# Designing a minibinder against a Microbacterium DUF402 domain-containing protein

The target was a DUF402 domain-containing protein from Microbacterium.

Target sequence: MTSSIRPGTKTHINWRKWDGGPHWVHEVVYLGRDEWGSWFGQRPGWRSHRPGRDTLLRTSCVMLLPDPAPGSDHGAEWILTVNAPPQRTRVYIDVAWEARWDRGSAEPTAIDMDLDVVRRTDQRGIYIDDEDEWEEHRVEYGYPLHVVNRLEIVTADLKQRVTARTAPFNEATTHPWFDVLEALDL

Starting binder sequence: DLITWGDVPQLAIDLVEALENELAKSEAEGVSPEETQRRLKKTFILYMMIIFWAIQQVEEQEAAQ

The two are predicted to dock like this:
Amino acid sequence: MTSSIRPGTKTHINWRKWDGGPHWVHEVVYLGRDEWGSWFGQRPGWRSHRPGRDTLLRTSCVMLLPDPAPGSDHGAEWILTVNAPPQRTRVYIDVAWEARWDRGSAEPTAIDMDLDVVRRTDQRGIYIDDEDEWEEHRVEYGYPLHVVNRLEIVTADLKQRVTARTAPFNEATTHPWFDVLEALDL
Amino acid sequence: DLITWGDVPQLAIDLVEALENELAKSEAEGVSPEETQRRLKKTFILYMMIIFWAIQQVEEQEAAQ
Repeated sequence: MTSSIRPGTKTHINWRKWDGGPHWVHEVVYLGRDEWGSWFGQRPGWRSHRPGRDTLLRTSCVMLLPDPAPGSDHGAEWILTVNAPPQRTRVYIDVAWEARWDRGSAEPTAIDMDLDVVRRTDQRGIYIDDEDEWEEHRVEYGYPLHVVNRLEIVTADLKQRVTARTAPFNEATTHPWFDVLEALDL
Repeated sequence: DLITWGDVPQLAIDLVEALENELAKSEAEGVSPEETQRRLKKTFILYMMIIFWAIQQVEEQEAAQ
């Protein structure tokens, strides 16, 4: 059976911890695809929640679930969020494992792997976040060494690409998706 | 049901009609030129979203054969 949720369909992006424990659930709308993967959006007032925290967004954002590398057996390794002004955290990339979406089945899912690559519009600039949590969780959850080694490479590569503003981390790639989000009758 | 290549030209024709209808509606309502432009841009984006989705569906159907 061919998968076919249409652009404009509401769904959720469902994060979990390595051990399967619950993490963030984001109310999102599917926007469509480009060469990078599948794009989603959130508007002001939409909900993101996890155990112990429930938030309503103040600004719009768009999110990219990238297509995995050809031949990958573990899905995508990050999810990109780009926040609309005046949010100072402009780019927020969650490093992930098994980030997946079968468009003919359930909602997108990903394993949160702690590390984030962040670009702010203020003096903090571009940095890797939550390294302390990464070091604690890799022991606590027992992340396999090959996963750890791979994601450290991915994280460094992401920081380099965000710094260089190469696609998909540039305005030319992301701006049209904000236009799509704004056009939807939700 | 499956989408065919023939659906793509029909969606493009539908887009032109939708833009014509939106222009006529905006003129009848007497809205500002700026509001007219916003409505036309919105209509165009919505239809292009569907057109790109339709093309992707046909390509995926062909790849599955």

Every structure and binding outcome described here was computed, and none was measured.

## Design 1: p.Trp53Phe

We began with p.Trp53Phe, in the binder's second helix, and it was predicted to be very harmful. Trp53 had rested against the target's Arg6 and Pro7 and hydrogen-bonded to the backbone of Ile5, whereas the variant could not be docked reliably. Phenylalanine's smaller ring probably covered this loop less well.

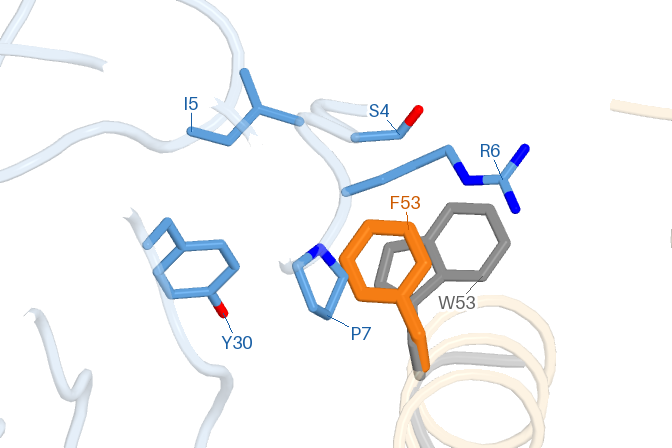
The p.Trp53Phe variant is overlaid on the earlier pose, with the old side chain gray, the new one orange and target residues, including Ile5, Arg6 and Pro7, blue. Here and below, any dashes link polar atoms that lie close in one sampled model; a bond that most other predictions lack is treated as absent in the text.

## Design 2: p.Ile45Gly

Two turns back along that helix, p.Ile45Gly was predicted to destabilize the complex severely. Ile45 had nestled against Asp179, Val180 and Ala183 on a target helix. Glycine offers no side chain and weakens helices, and either could explain why no dependable binding mode remained.

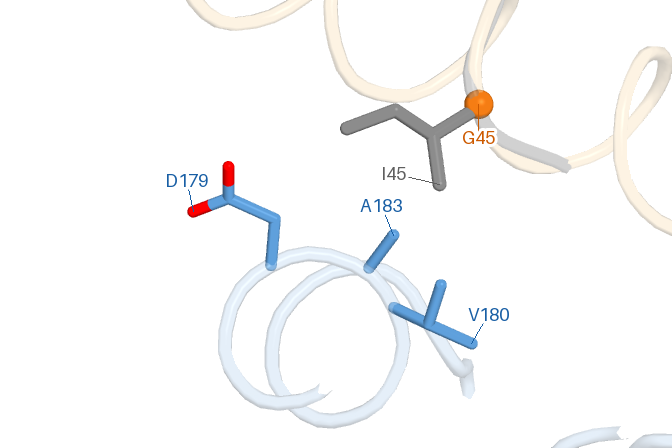
The p.Ile45Gly variant is superimposed on the earlier pose beside target Asp179, Val180 and Ala183.

## Design 3: p.Leu2Ile, p.Ile45Tyr and p.Glu60Pro

Together, p.Leu2Ile, p.Ile45Tyr and p.Glu60Pro were predicted to be highly harmful, leaving the binder's placement uncertain. Leu2, in a binder loop, had made no lasting contact. Tyrosine may have crowded the Ile45 site, while proline removed the carboxylate paired with the target's Arg103 and could have distorted the helix. We could not single out one cause.

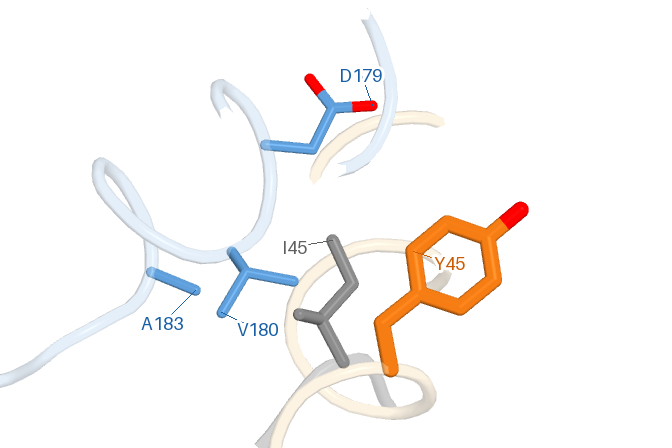
Here p.Ile45Tyr appears with target Asp179, Val180 and Ala183.

## Design 4: p.Lys41Leu

Next came p.Lys41Leu, predicted to destabilize the complex greatly. The binder's Lys41 had formed a salt bridge with the target's Asp179, and with leucine no trustworthy arrangement emerged. An oily side chain may have suited this charged spot poorly, though the lost bridge need not have been the cause.

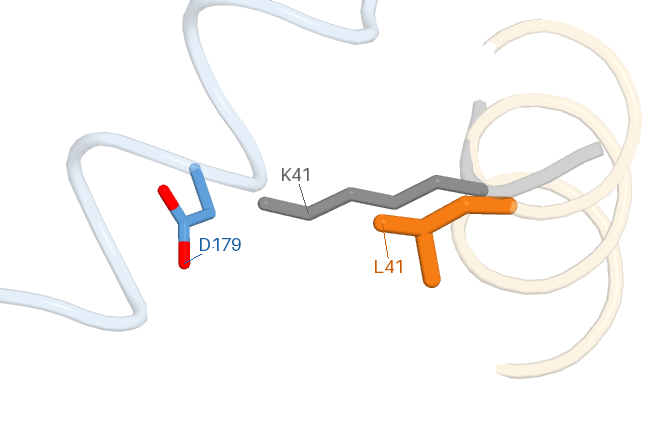
This view shows p.Lys41Leu near target Asp179.

## Design 5: p.Ile45Leu

The substitution p.Ile45Leu was predicted to be very harmful. The modelled fit against the target's Asp179, Val180 and Ala183 gave way to an uncertain pose. Leucine matches isoleucine in size but branches farther from the backbone, so this site seemed to need a particular shape.

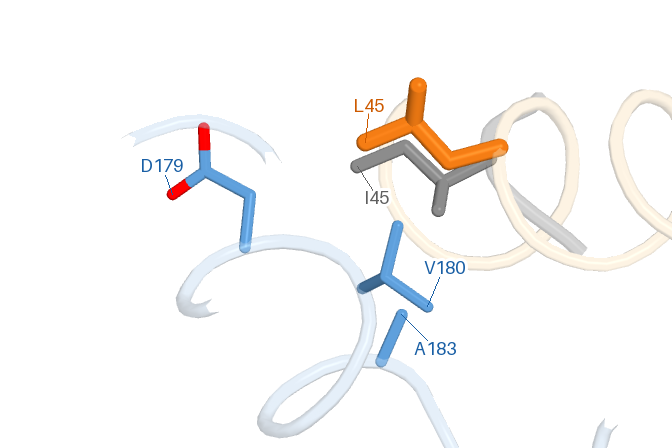
Target Asp179, Val180 and Ala183 are drawn around p.Ile45Leu.

## Design 6: p.Lys41Glu, p.Ile50Trp and p.Gln57Met

Combining p.Lys41Glu, p.Ile50Trp and p.Gln57Met was predicted to be harmless, but brought no gain. Glu41 lost contact with the target. Trp50 grazed the target's Arg6, as isoleucine had, and also Pro7, while Met57 brushed Ser4 just as glutamine had. The binder's Trp53 lost its hydrogen bond. That bond and the Lys41 salt bridge therefore looked dispensable, at least in this combination. We kept the starting sequence as the working design.

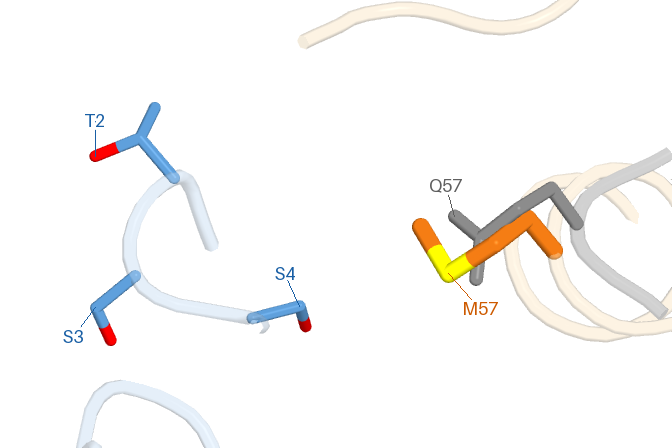
The close-up shows p.Gln57Met with target Thr2, Ser3 and Ser4.

## Design 7: p.Lys42Trp

With p.Lys42Trp, the complex was predicted to be strongly destabilized. The binder's Lys42 had leaned on the target's Ala183 and formed a salt bridge with Asp185. A bulky, neutral ring cannot provide that pairing, which may be why the model found no convincing placement.

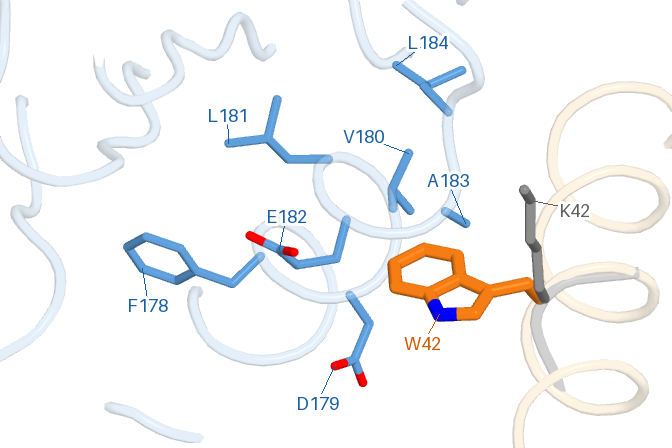
The p.Lys42Trp variant is laid over the earlier pose near target residues Phe178 through Leu184.

## Design 8: p.Ile3Pro

Near the binder's amino terminus, p.Ile3Pro was predicted to be helpful, and it entered the working design. Neither residue made steady contact with the target, so the contacts offered no explanation. Proline may have stiffened this loop.

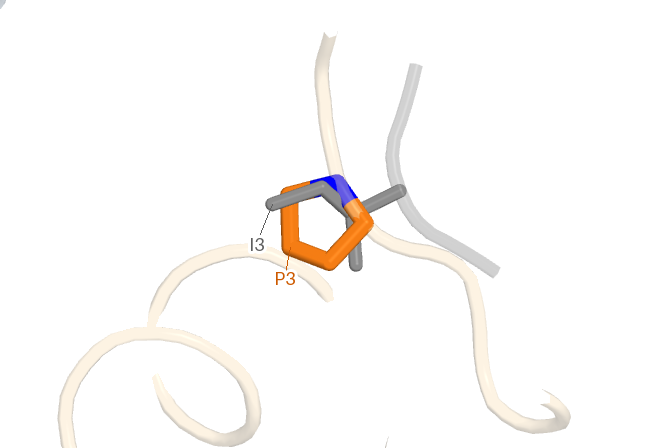
The p.Ile3Pro site is shown, with no target residue near enough to draw.

## Design 9: p.Lys42Arg

We then saw p.Lys42Arg, which was predicted to be harmful. Arginine still lay against the target's Ala183 and added a hydrogen bond to its backbone, but the salt bridge with Asp185 disappeared. Positive charge alone was apparently not enough, and lysine seemed to present it better.

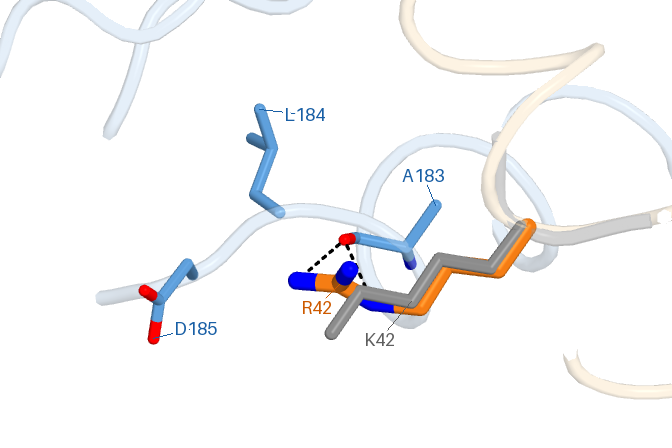
Here p.Lys42Arg is shown beside target Ala183, Leu184 and Asp185.

## Design 10: p.Thr43Val, p.Gln57Glu and p.Gln61Ala

The trio p.Thr43Val, p.Gln57Glu and p.Gln61Ala was predicted to leave stability about the same. Binder positions 43 and 61 had no sustained target contact before or after. Gln57 had only skimmed the target's Thr2 and Ser3, whereas glutamate hydrogen-bonded to Ser4 and formed a salt bridge with Arg103. The new contacts brought no net benefit, and the working design stood.

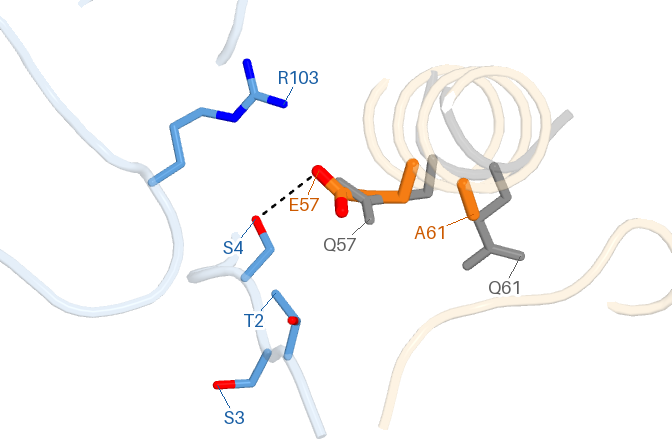
Substitutions p.Gln57Glu and p.Gln61Ala appear with target Thr2, Ser3, Ser4 and Arg103.

## Design 11: p.Gln57Asp

On its own, p.Gln57Asp was predicted to be severely harmful. Light contact with the target's Thr2 and Ser3 gave way to no credible pose at all. Aspartate is shorter than glutamine, glutamate or methionine and less comfortable in a helix, so it may have placed its charge badly or unsettled the binder.

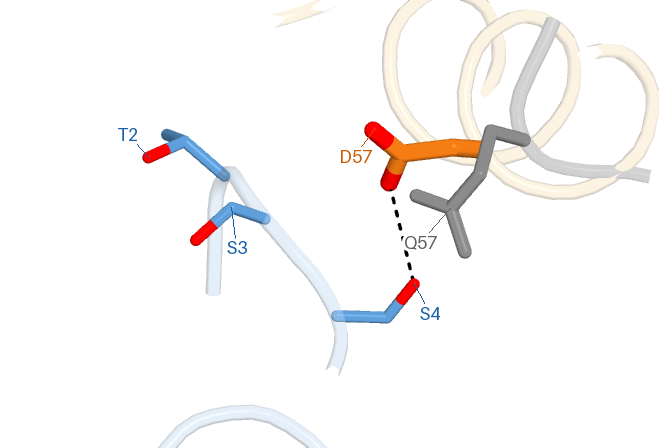
This view shows p.Gln57Asp near target Thr2, Ser3 and Ser4.

## Design 12: p.Lys41Pro, p.Leu46Met and p.Gln57Trp

Introducing p.Lys41Pro, p.Leu46Met and p.Gln57Trp was predicted to destabilize the complex sharply, and docking became unreliable. The binder's Lys41 and Gln57 had been only marginal contacts in the working design, but Leu46 had sat against the target's Ala183 and Leu184. A proline kink, altered packing or tryptophan's bulk could each have contributed.

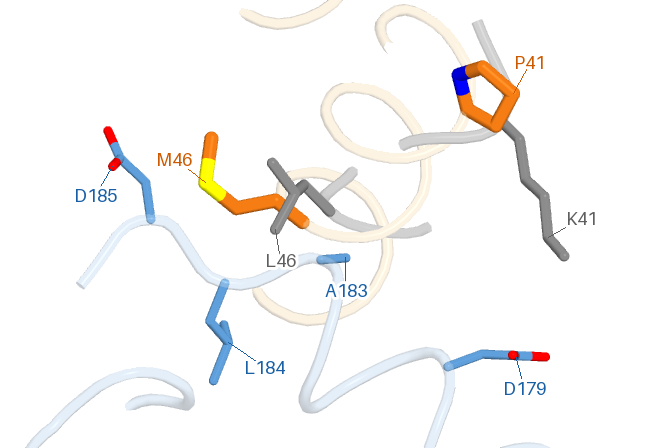
Substitutions p.Leu46Met and p.Lys41Pro are drawn with target Asp179, Ala183, Leu184 and Asp185.

## Design 13: p.Gln57Glu, p.Val58Ala and p.Gln61Ala

The set p.Gln57Glu, p.Val58Ala and p.Gln61Ala was predicted to stabilize the complex, and all three joined the working design. Glu57 again engaged the target's Ser4 and Arg103, while positions 58 and 61 stayed out of steady contact. Elsewhere, binder Leu2 and Ile50 settled against target Ser4 and Arg6, respectively, and binder Met49 lost its contact with target Val180.

Why did this differ from design 10? That one had carried valines at binder positions 43 and 58, and this one had threonine and alanine. Both differences favor a helix, but we could not separate their effects.

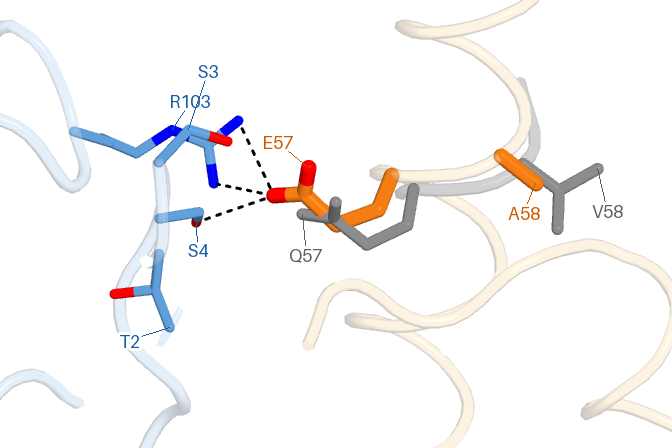
Here p.Gln57Glu and p.Val58Ala are shown with target Thr2, Ser3, Ser4 and Arg103.

## Design 14: p.Gln56Asp

The substitution p.Gln56Asp was predicted to be harmless, with no advantage, and was not kept. Gln56 had hydrogen-bonded to the backbone of the target's Arg33, which the shorter aspartate hardly reached. The binder's Trp53 gained contact with target Ile5, while its Glu57 lost the bond to target Ser4. These peripheral hydrogen bonds seemed negotiable.

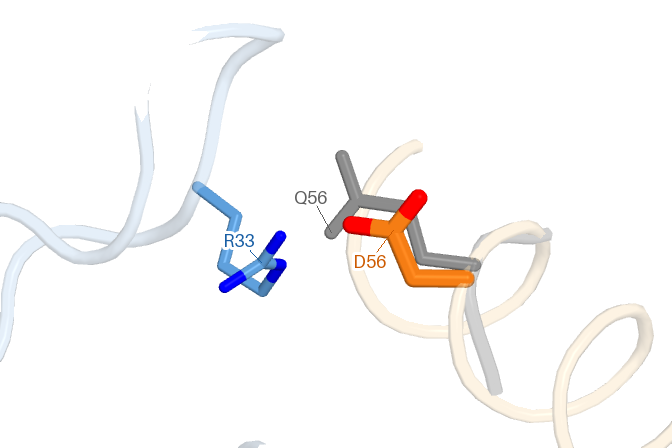
The close-up shows p.Gln56Asp beside target Arg33.

## Design 15: p.Lys42Ser, p.Glu57Gln and p.Glu60Val

Taken together, p.Lys42Ser, p.Glu57Gln and p.Glu60Val were predicted to be very harmful. They removed the charges that had paired binder Lys42 with target Asp185, and binder Glu57 and Glu60 with target Arg103. Losing salt bridges at both ends of the interface plausibly explained the absence of a well-defined complex, though each share was unknown.

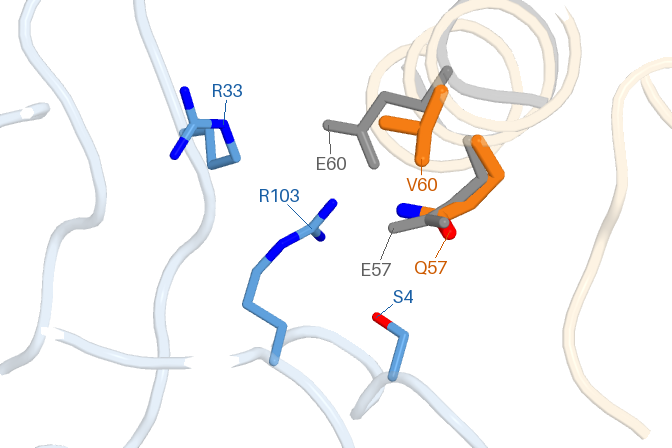
Substitutions p.Glu57Gln and p.Glu60Val are overlaid on the earlier pose near target Ser4, Arg33 and Arg103.

## Design 16: p.Trp53Glu

For p.Trp53Glu, the prediction was a heavily destabilized complex with no settled pose. In the working design, Trp53 had covered the target's Arg6 and Pro7 without its original hydrogen bond. Glutamate could in principle pair with arginine, but this patch apparently needed a broad aromatic surface.

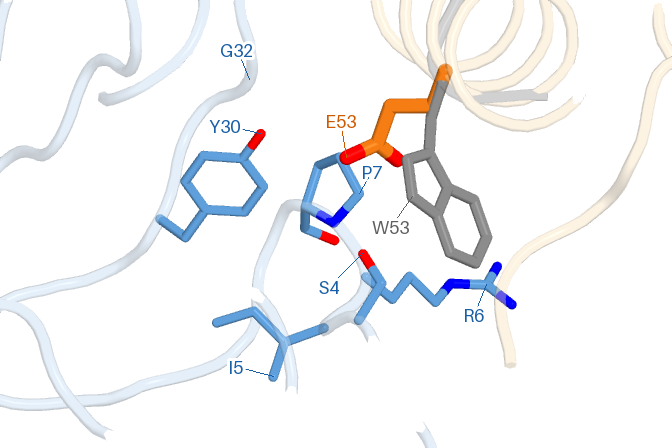
The p.Trp53Glu variant is superimposed on the earlier pose near target Ile5, Arg6 and Pro7.

## Design 17: p.Leu46Phe

We next met p.Leu46Phe, predicted to be highly harmful. The binder's Leu46 had fitted against the target's Ala183 and Leu184, but the variant could not be placed with confidence. The larger, rigid ring probably did not fit this snug hydrophobic contact.

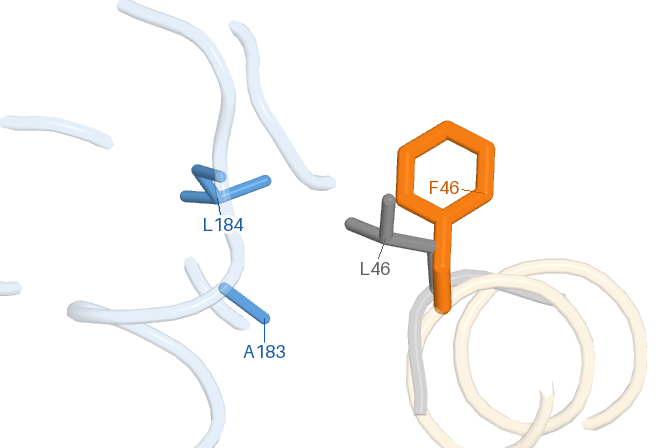
The p.Leu46Phe variant is laid over the earlier pose beside target Ala183 and Leu184.

## Design 18: p.Phe52Arg

The substitution p.Phe52Arg was predicted to be helpful and was carried forward. Neither side chain touched the target steadily, but the binder's Met49 regained its contact with target Val180. Any benefit was probably indirect, perhaps through a small adjustment of the helix.

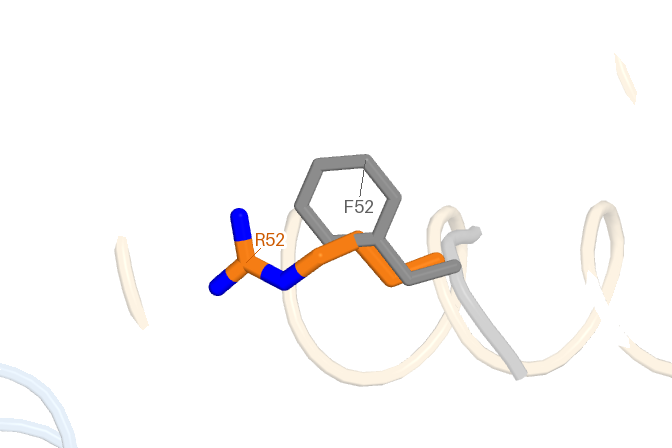
The p.Phe52Arg site is shown, with no target residue close enough to include.

## What this target wanted from a binder

Design 18 was the best overall, carrying p.Ile3Pro, p.Phe52Arg, p.Gln57Glu, p.Val58Ala and p.Gln61Ala. Its interface was confidently modelled, and it was predicted to be far more stable in complex than the starting binder.

Final binder sequence: DLPTWGDVPQLAIDLVEALENELAKSEAEGVSPEETQRRLKKTFILYMMIIRWAIQEAEEAEAAQ

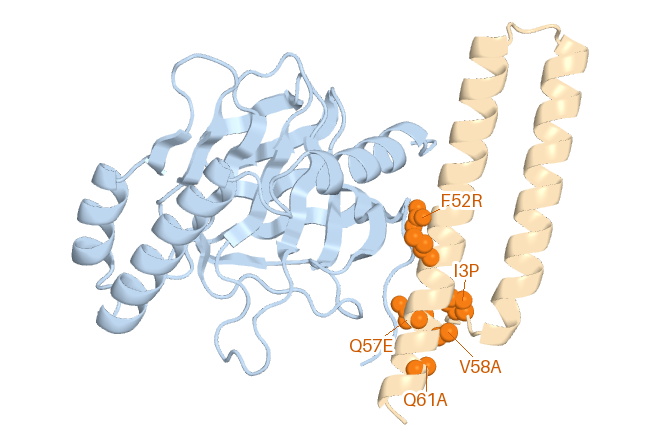
The whole final complex is shown with the target pale blue, the binder pale orange and the side chains that differ from the start as orange spheres.

The predictions favored one binder helix with a hydrophobic middle and charged ends. In the middle, they favored isoleucine at 45 against target Asp179, Val180 and Ala183, leucine at 46 against target Ala183 and Leu184, and tryptophan at 53 over target Arg6 and Pro7. The binder's Met49, never substituted, spanned the two patches, and its Ile50 added contact with target Arg6.

At the ends, they favored lysine at 42 for target Asp185 and glutamates at 57 and 60 for target Arg103, although neither glutamate was tested alone. Binder position 56 accepted glutamine or aspartate. Every predicted gain included a substitution outside the direct contacts.

The predictions argued against even conservative swaps at binder positions 42, 45, 46 and 53, against leucine at 41 and aspartate at 57, and against combinations that put proline in the binding helix or stripped the charges from both its ends.